# Side-chain swaps in a minibinder against a carboxymuconolactone decarboxylase family protein

The target is a carboxymuconolactone decarboxylase family protein from Nocardiaceae.

Target sequence: MPADQRERGLAMMDRVYGPGYHELVPPEEHSFPSAEETVRHLFGDIWSRPGLGMRERRLITIGATAMLGRADLLETQARGALLAGDLTAEELREIVLHLHFYVGWPNATSIMAAVEKVIRGS

Starting binder: SAESADERRRELEELFMEMAMELQANLAADDGSDPARSRRIDQLVDDLSAISELRRRGEIPTEEFLEYLRERR

In silico complex, binder last:
Amino acid sequence: MPADQRERGLAMMDRVYGPGYHELVPPEEHSFPSAEETVRHLFGDIWSRPGLGMRERRLITIGATAMLGRADLLETQARGALLAGDLTAEELREIVLHLHFYVGWPNATSIMAAVEKVIRGS
Amino acid sequence: SAESADERRRELEELFMEMAMELQANLAADDGSDPARSRRIDQLVDDLSAISELRRRGEIPTEEFLEYLRERR
């Protein structure tokens, strides 16, 4: 049922980003098609596919977000990873070190600040 | 003026780099036992986050913002 897939997507959003995150998603009747595809297919199916685990999918997503320089999104992703126990503070710092050599130093500085903000606030 | 705006942008980039290096040095030295270091790390994290957001939006820093950053060095 399409509704079952949507409910699975909302539940996965909470697993990825933390309890209650799904509350940011508007009701289906007030949502756009691209947002509904994100909930149903990205979160409701792709995140649970067996080819990669949640931890690996988090690492890929953090890398993409870091390259974009979106420190706000990176905070959300890092916080979700800590809450779920999928990444540790030490691992987040290692990710920042690694990415210094791939995303350019201005982006790396931004993600370093974002990651430390999350770690020190937890 | 355009020259003044360019100068402010260049100074912001220099402060961003300098503060980033200071944060890295403080994190490397931090064993959790020094309250002054902990406060400095928190200050650097907050200030770097503010600079990062301003840079992402393409905004020109005001002289007042630069003075604020200089005083926190």

All structures and binding effects here are computed predictions, and none has been measured.

## The Trp105 patch, the Arg70 loop and binder helix 2

The short version for E13M+R56Q: likely better binding than the starting design. The binder's Glu13 only grazes the target's Trp105, whereas Met13 lies against both Trp105 and Pro106. Binder Arg56 sits near the target's like-charged Arg70, and neutral Gln56 packs there instead. Binder Gln24 loses its hydrogen bond to target His100. Better nonpolar coverage, less repulsion or both could explain the gain, and the pair becomes the running best.

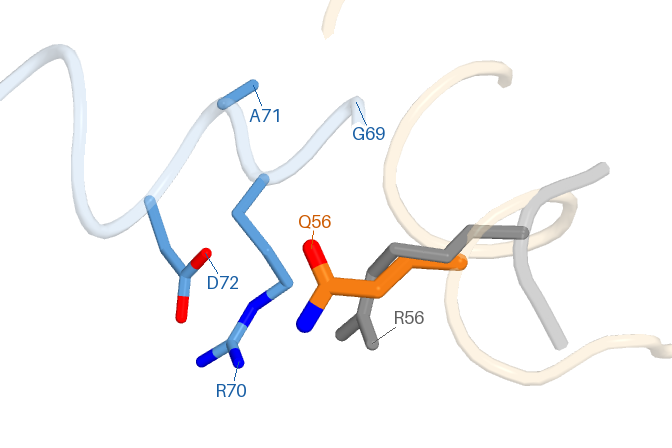
R56Q near target Gly69, Arg70, Ala71 and Asp72, with the old side chain gray, the new one orange and target residues blue. These views use one predicted model apiece and draw its polar contacts as dashes; the text counts only contacts that most of the models share.

If the binder takes on L48I, its engagement with the target will likely be enhanced. On helix 2, Leu48 rests on the target's Thr109, while Ile48 also reaches Ala113. Elsewhere, binder Leu27 picks up target Met112, and binder Ser52 stops packing against target Ser110. Leucine and isoleucine are isomers, so the benefit presumably comes from shape. The swap is kept.

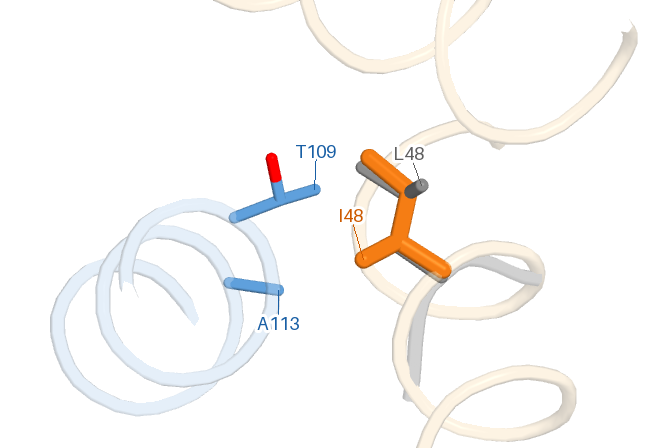
L48I beside target Thr109 and Ala113.

With V45I+S52T, the binder appears in the model to bind the target more tightly. Ile45 retains valine's contact with target Lys117 and adds Glu116, probably using their hydrocarbon stems. Thr52 preserves serine's hydrogen bond to target Ser110 and also packs against it. Binder Leu27 lets go of target Met112. Either added carbon could account for the gain, and both swaps carry forward.

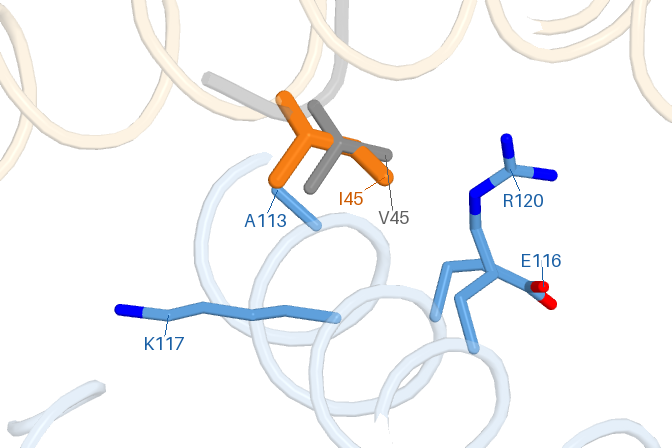
V45I among target Ala113, Glu116, Lys117 and Arg120.

What D30Y+I45A is predicted to do, basically, is reduce binding sharply. In the binder's loop, Tyr30 skims target Arg120 just as Asp30 does. Ala45 touches target Ala113 and Lys117 but gives up Glu116, and binder Gln56 comes off target Arg70. New hydrogen bonds, from binder Ser49 to Lys117 and Gln56 to the target's Leu68 backbone, evidently don't compensate. Lost bulk at 45 is a plausible cause, though it isn't tested alone. Neither swap stays.

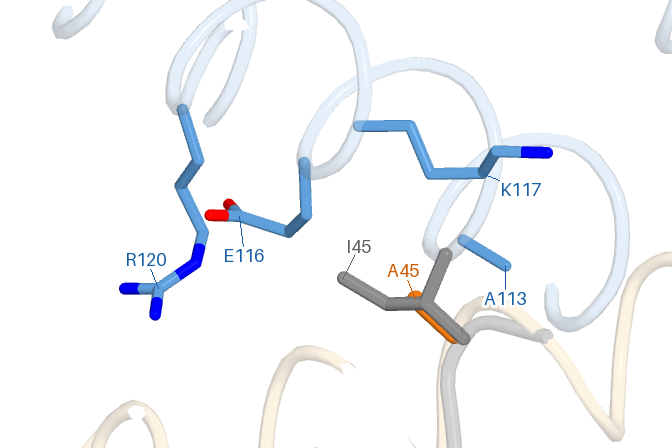
I45A among target Ala113, Glu116, Lys117 and Arg120.

With F16M+M17R in place, predicted binding is stronger than for the running best. On binder helix 1, Met16 covers the same target residues as Phe16 (Trp105, Pro106 and Thr109), and Arg17 takes over from Met17 against Trp105. Binder Leu27 regains target Met112. These contacts explain little, although flexible methionine may fit more easily and arginine can interact favorably with an aromatic ring. Both swaps join the running best.

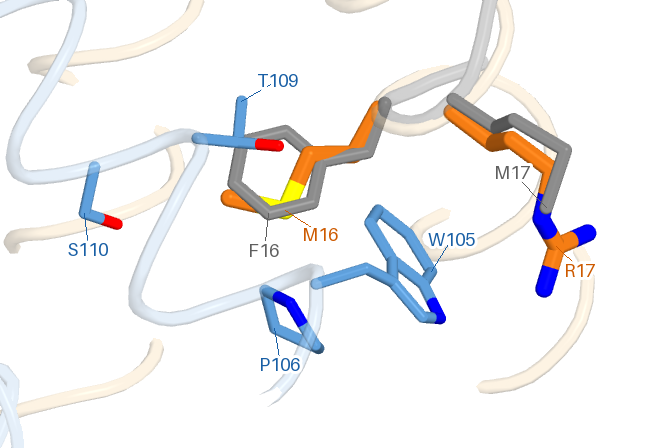
F16M+M17R beside target Trp105, Pro106, Thr109 and Ser110.

## Around the target's Arg120

The complex formed by the target and the binder bearing I41L+Q56F is likely looser than with the running best. Leu41 leans on target Arg120 as Ile41 does. Phe56 stays against target Arg70 but lacks the hydrogen bond that Gln56 now makes to the target's Gly69 backbone. Binder Leu27 also loses target Met112. The target loop may prefer a polar partner, though I41L could contribute. Both swaps are dropped.

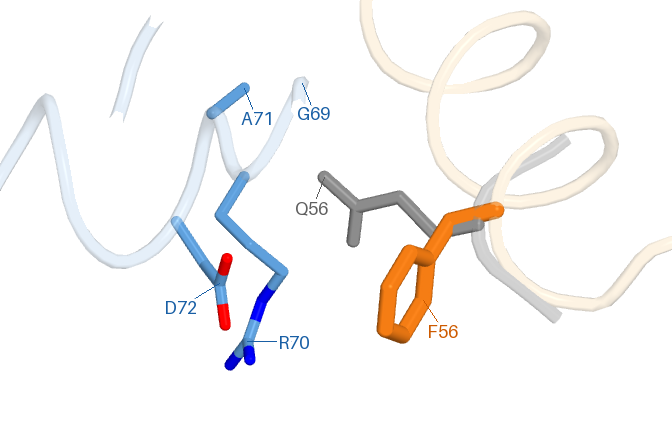
Q56F near target Gly69, Arg70, Ala71 and Asp72.

The short version for D42E+I45P: likely worse binding. Asp42's salt bridge to target Arg120 gives way to packing and a backbone hydrogen bond from Glu42, while binder Ser38 stops hydrogen bonding to that arginine. Pro45 keeps target Lys117 but trades Glu116 for Ala113. Proline lacks the backbone NH that a helix relies on, so distortion of helix 2 is a reasonable suspicion. The running best stands.

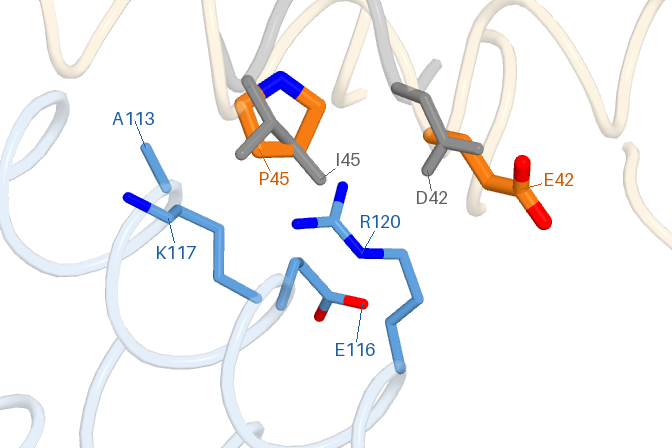
D42E+I45P with target Ala113, Glu116, Lys117 and Arg120.

If the binder takes on D42G, its engagement with the target will likely be preserved. Gly42 hardly reaches target Arg120, so the salt bridge disappears, along with the side-chain hydrogen bond from binder Ser38. These links seem dispensable, perhaps because water competes well for them. That also makes the broken salt bridge an unlikely sole explanation for the previous mutant. With no clear gain, Asp42 stays.

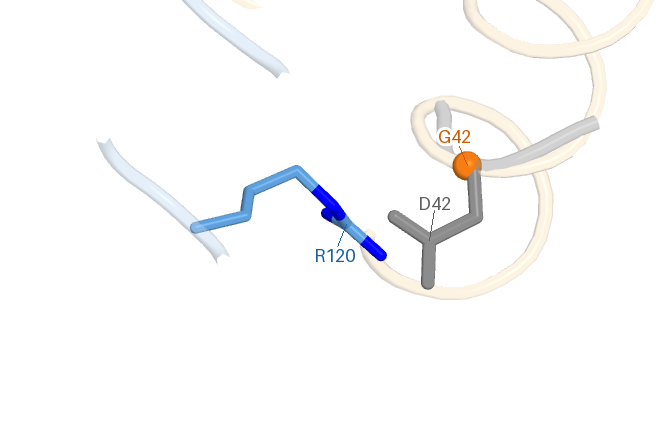
D42G next to target Arg120.

## Binder helix 1 and the adjoining loop

With A20P+D30G, the binder is predicted to hold the target far less tightly. Ala20 normally nestles against target Thr109, and Asp30 brushes target Arg120. The mutant has no reliable modelled placement, so its contacts can't be read. Proline could disrupt helix 1 and glycine could loosen the loop, but their effects aren't separated. Neither is adopted.

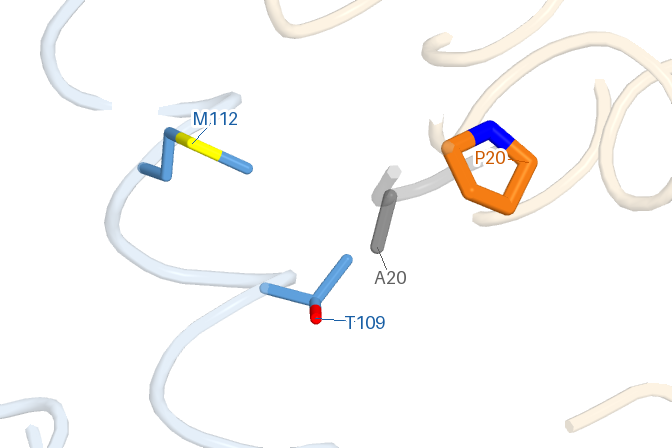
A20P, laid onto the earlier design's pose, beside target Thr109 and Met112.

What L27W+D30E does, basically, is cut predicted binding by a lot. Leu27 spans the target's Met112 and Glu116. Trp27 leaves Met112, lies against target Arg93 and Glu116, and hydrogen bonds to the latter. Glu30, like Asp30, scarcely meets target Arg120. The large ring may fit poorly where leucine sits, despite its new hydrogen bond, though the loop swap can't be excluded. The pair is discarded.

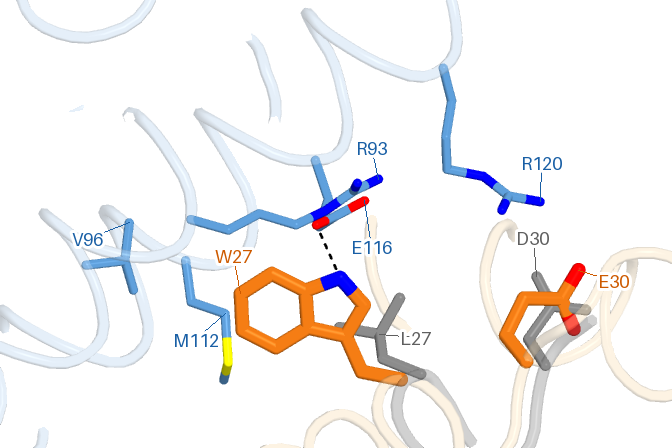
L27W+D30E with target Arg93, Val96, Met112, Glu116 and Arg120.

With M16I+T52L in place, binding is expected to be much weaker than for the running best. Met16 normally covers target Trp105, Pro106 and Thr109, and Thr52 hydrogen bonds to target Ser110. The mutant's position on the target is too uncertain to interpret. Chemically, Leu52 has no hydroxyl for that bond, and Ile16 branches close to the backbone where methionine is slender. Either might matter, and neither is kept.

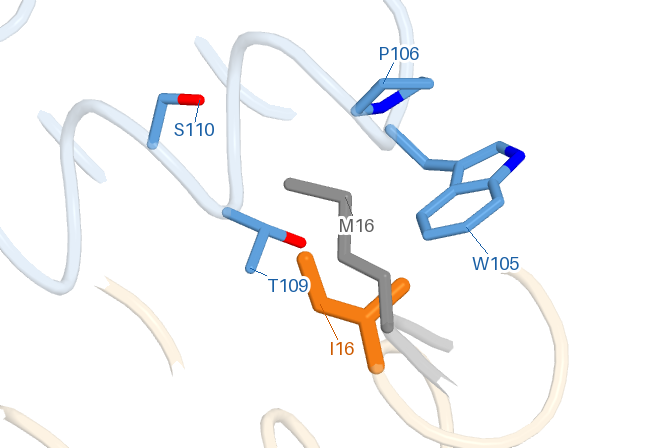
M16I with target Trp105, Pro106, Thr109 and Ser110.

The complex between the target and the binder bearing L27F is likely looser than with the running best. Phe27 keeps leucine's contact with target Glu116 but loses Met112. That contact also vanishes in the favorable V45I+S52T mutant, so its loss may not be the whole story. Alongside the tryptophan result, this suggests that rigid aromatic rings suit the site poorly. Leu27 remains.

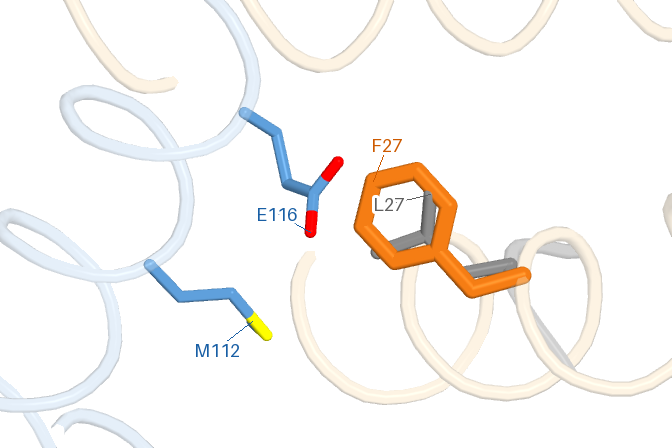
L27F beside target Met112 and Glu116.

The short version for R17L+L27F: likely much worse binding. Phe27 again touches target Glu116 without Met112, while Leu17 rests on target Trp105 as Arg17 does. The drop is larger than for L27F alone, which points to an added cost from R17L. The contacts don't show why, but losing a cation's attraction to the tryptophan ring would fit. The running best is unchanged.

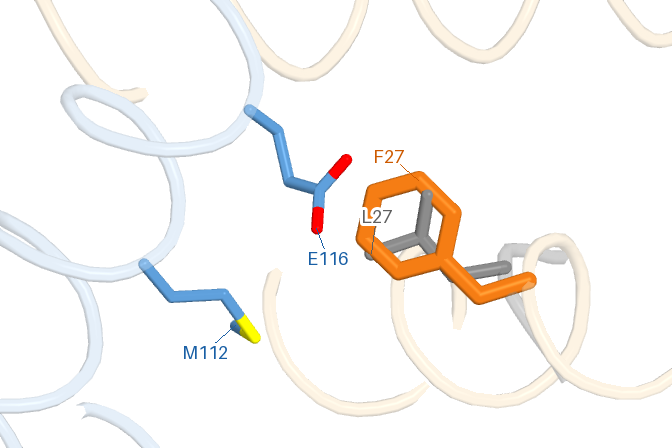
The L27F swap of this pair, with target Met112 and Glu116.

If the binder takes on L23Y, its engagement with the target will likely be badly impaired. Tyr23 retains leucine's contact with target Met112 and adds packing and a hydrogen bond to Glu116. Binder Ile45 gains target Ala113, but helix 1 pays: Met16 loses target Pro106, and Gln24 and Leu27 both lose Met112. The bigger ring plausibly props its neighbors away from the surface. Leu23 is retained.

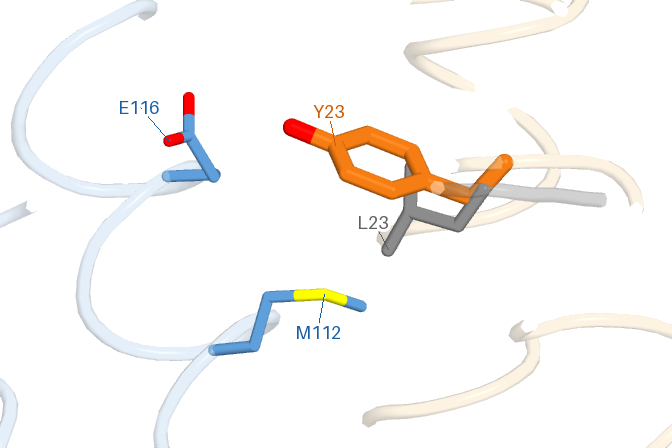
L23Y beside target Met112 and Glu116.

With A20L+D42E, the modelled binder appears to bind less tightly. Leu20 extends beyond alanine's partner, target Thr109, to His100 and Met112. Glu42 keeps the salt bridge to target Arg120, and binder Asp30 forms one too, yet binder Met16 slips off target Pro106. Crowding at position 20 may be responsible, although D42E is never tested alone. Neither swap carries forward.

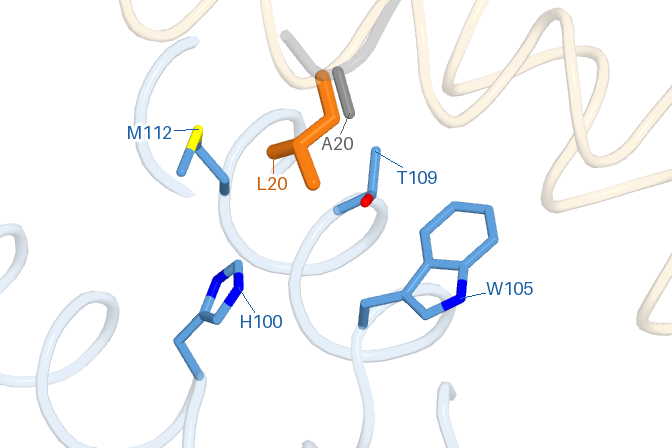
A20L among target His100, Trp105, Thr109 and Met112.

What M13E+Q24M is expected to do, basically, is reduce binding. Restoring Glu13 keeps target Trp105 but gives up Pro106, while Met24 meets target Met112 as Gln24 does. Binder Leu27 loses Met112, and binder Asp30 gains a salt bridge to target Arg120. The result agrees with the first mutant in suggesting that position 13 prefers a nonpolar side chain, though neither isolates it. This pair is set aside.

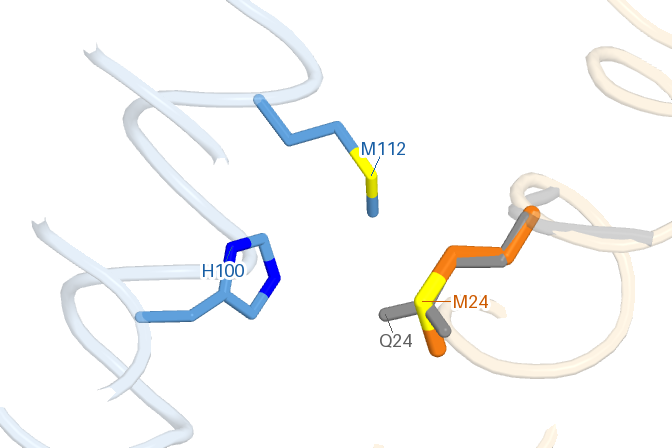
Q24M near target His100 and Met112.

## The whole interface

The overall best design carries E13M+F16M+M17R+V45I+L48I+S52T+R56Q. It is predicted to bind far better than the start, with a confidently modelled interface.

Final binder: SAESADERRRELMELMREMAMELQANLAADDGSDPARSRRIDQLIDDISAITELRQRGEIPTEEFLEYLRERR

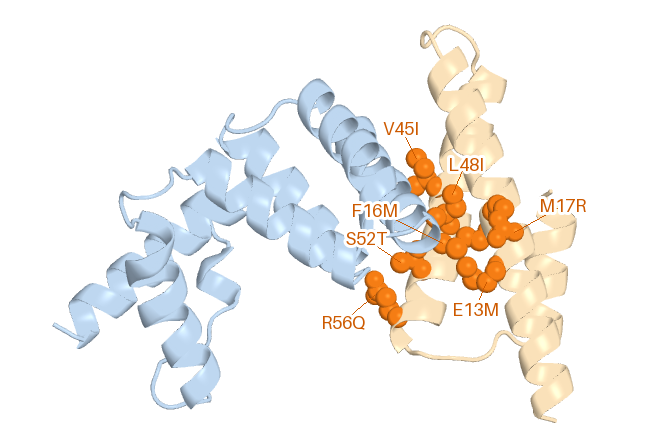
The final complex, with the target pale blue, the binder pale orange and side chains that differ from the start as orange spheres.

The predictions favor a binder whose helix 1 covers the target's Trp105 and Pro106 with long, flexible side chains: Met13, Met16 and Arg17. Further along, they favor a small Ala20 against target Thr109, and aliphatic Leu23 and Leu27 around target Met112.

On helix 2, they favor Ile45 and Ile48 along the target helix from Thr109 to Lys117, a hydroxyl-bearing Thr52 at target Ser110, and a neutral, polar Gln56 beside target Arg70. Of the retained swaps, only L48I shows its benefit alone. Binder Ser38, Ile41 and Asp42 meet target Arg120, though the salt bridge looks optional.

The predictions argue against aromatic rings at binder positions 23 and 27. From paired swaps, they also caution against proline in either helix, extra bulk at 20, leucine at 17 and a shortened side chain at 45. On this surface, a snug fit seems to count for more than an added hydrogen bond or salt bridge.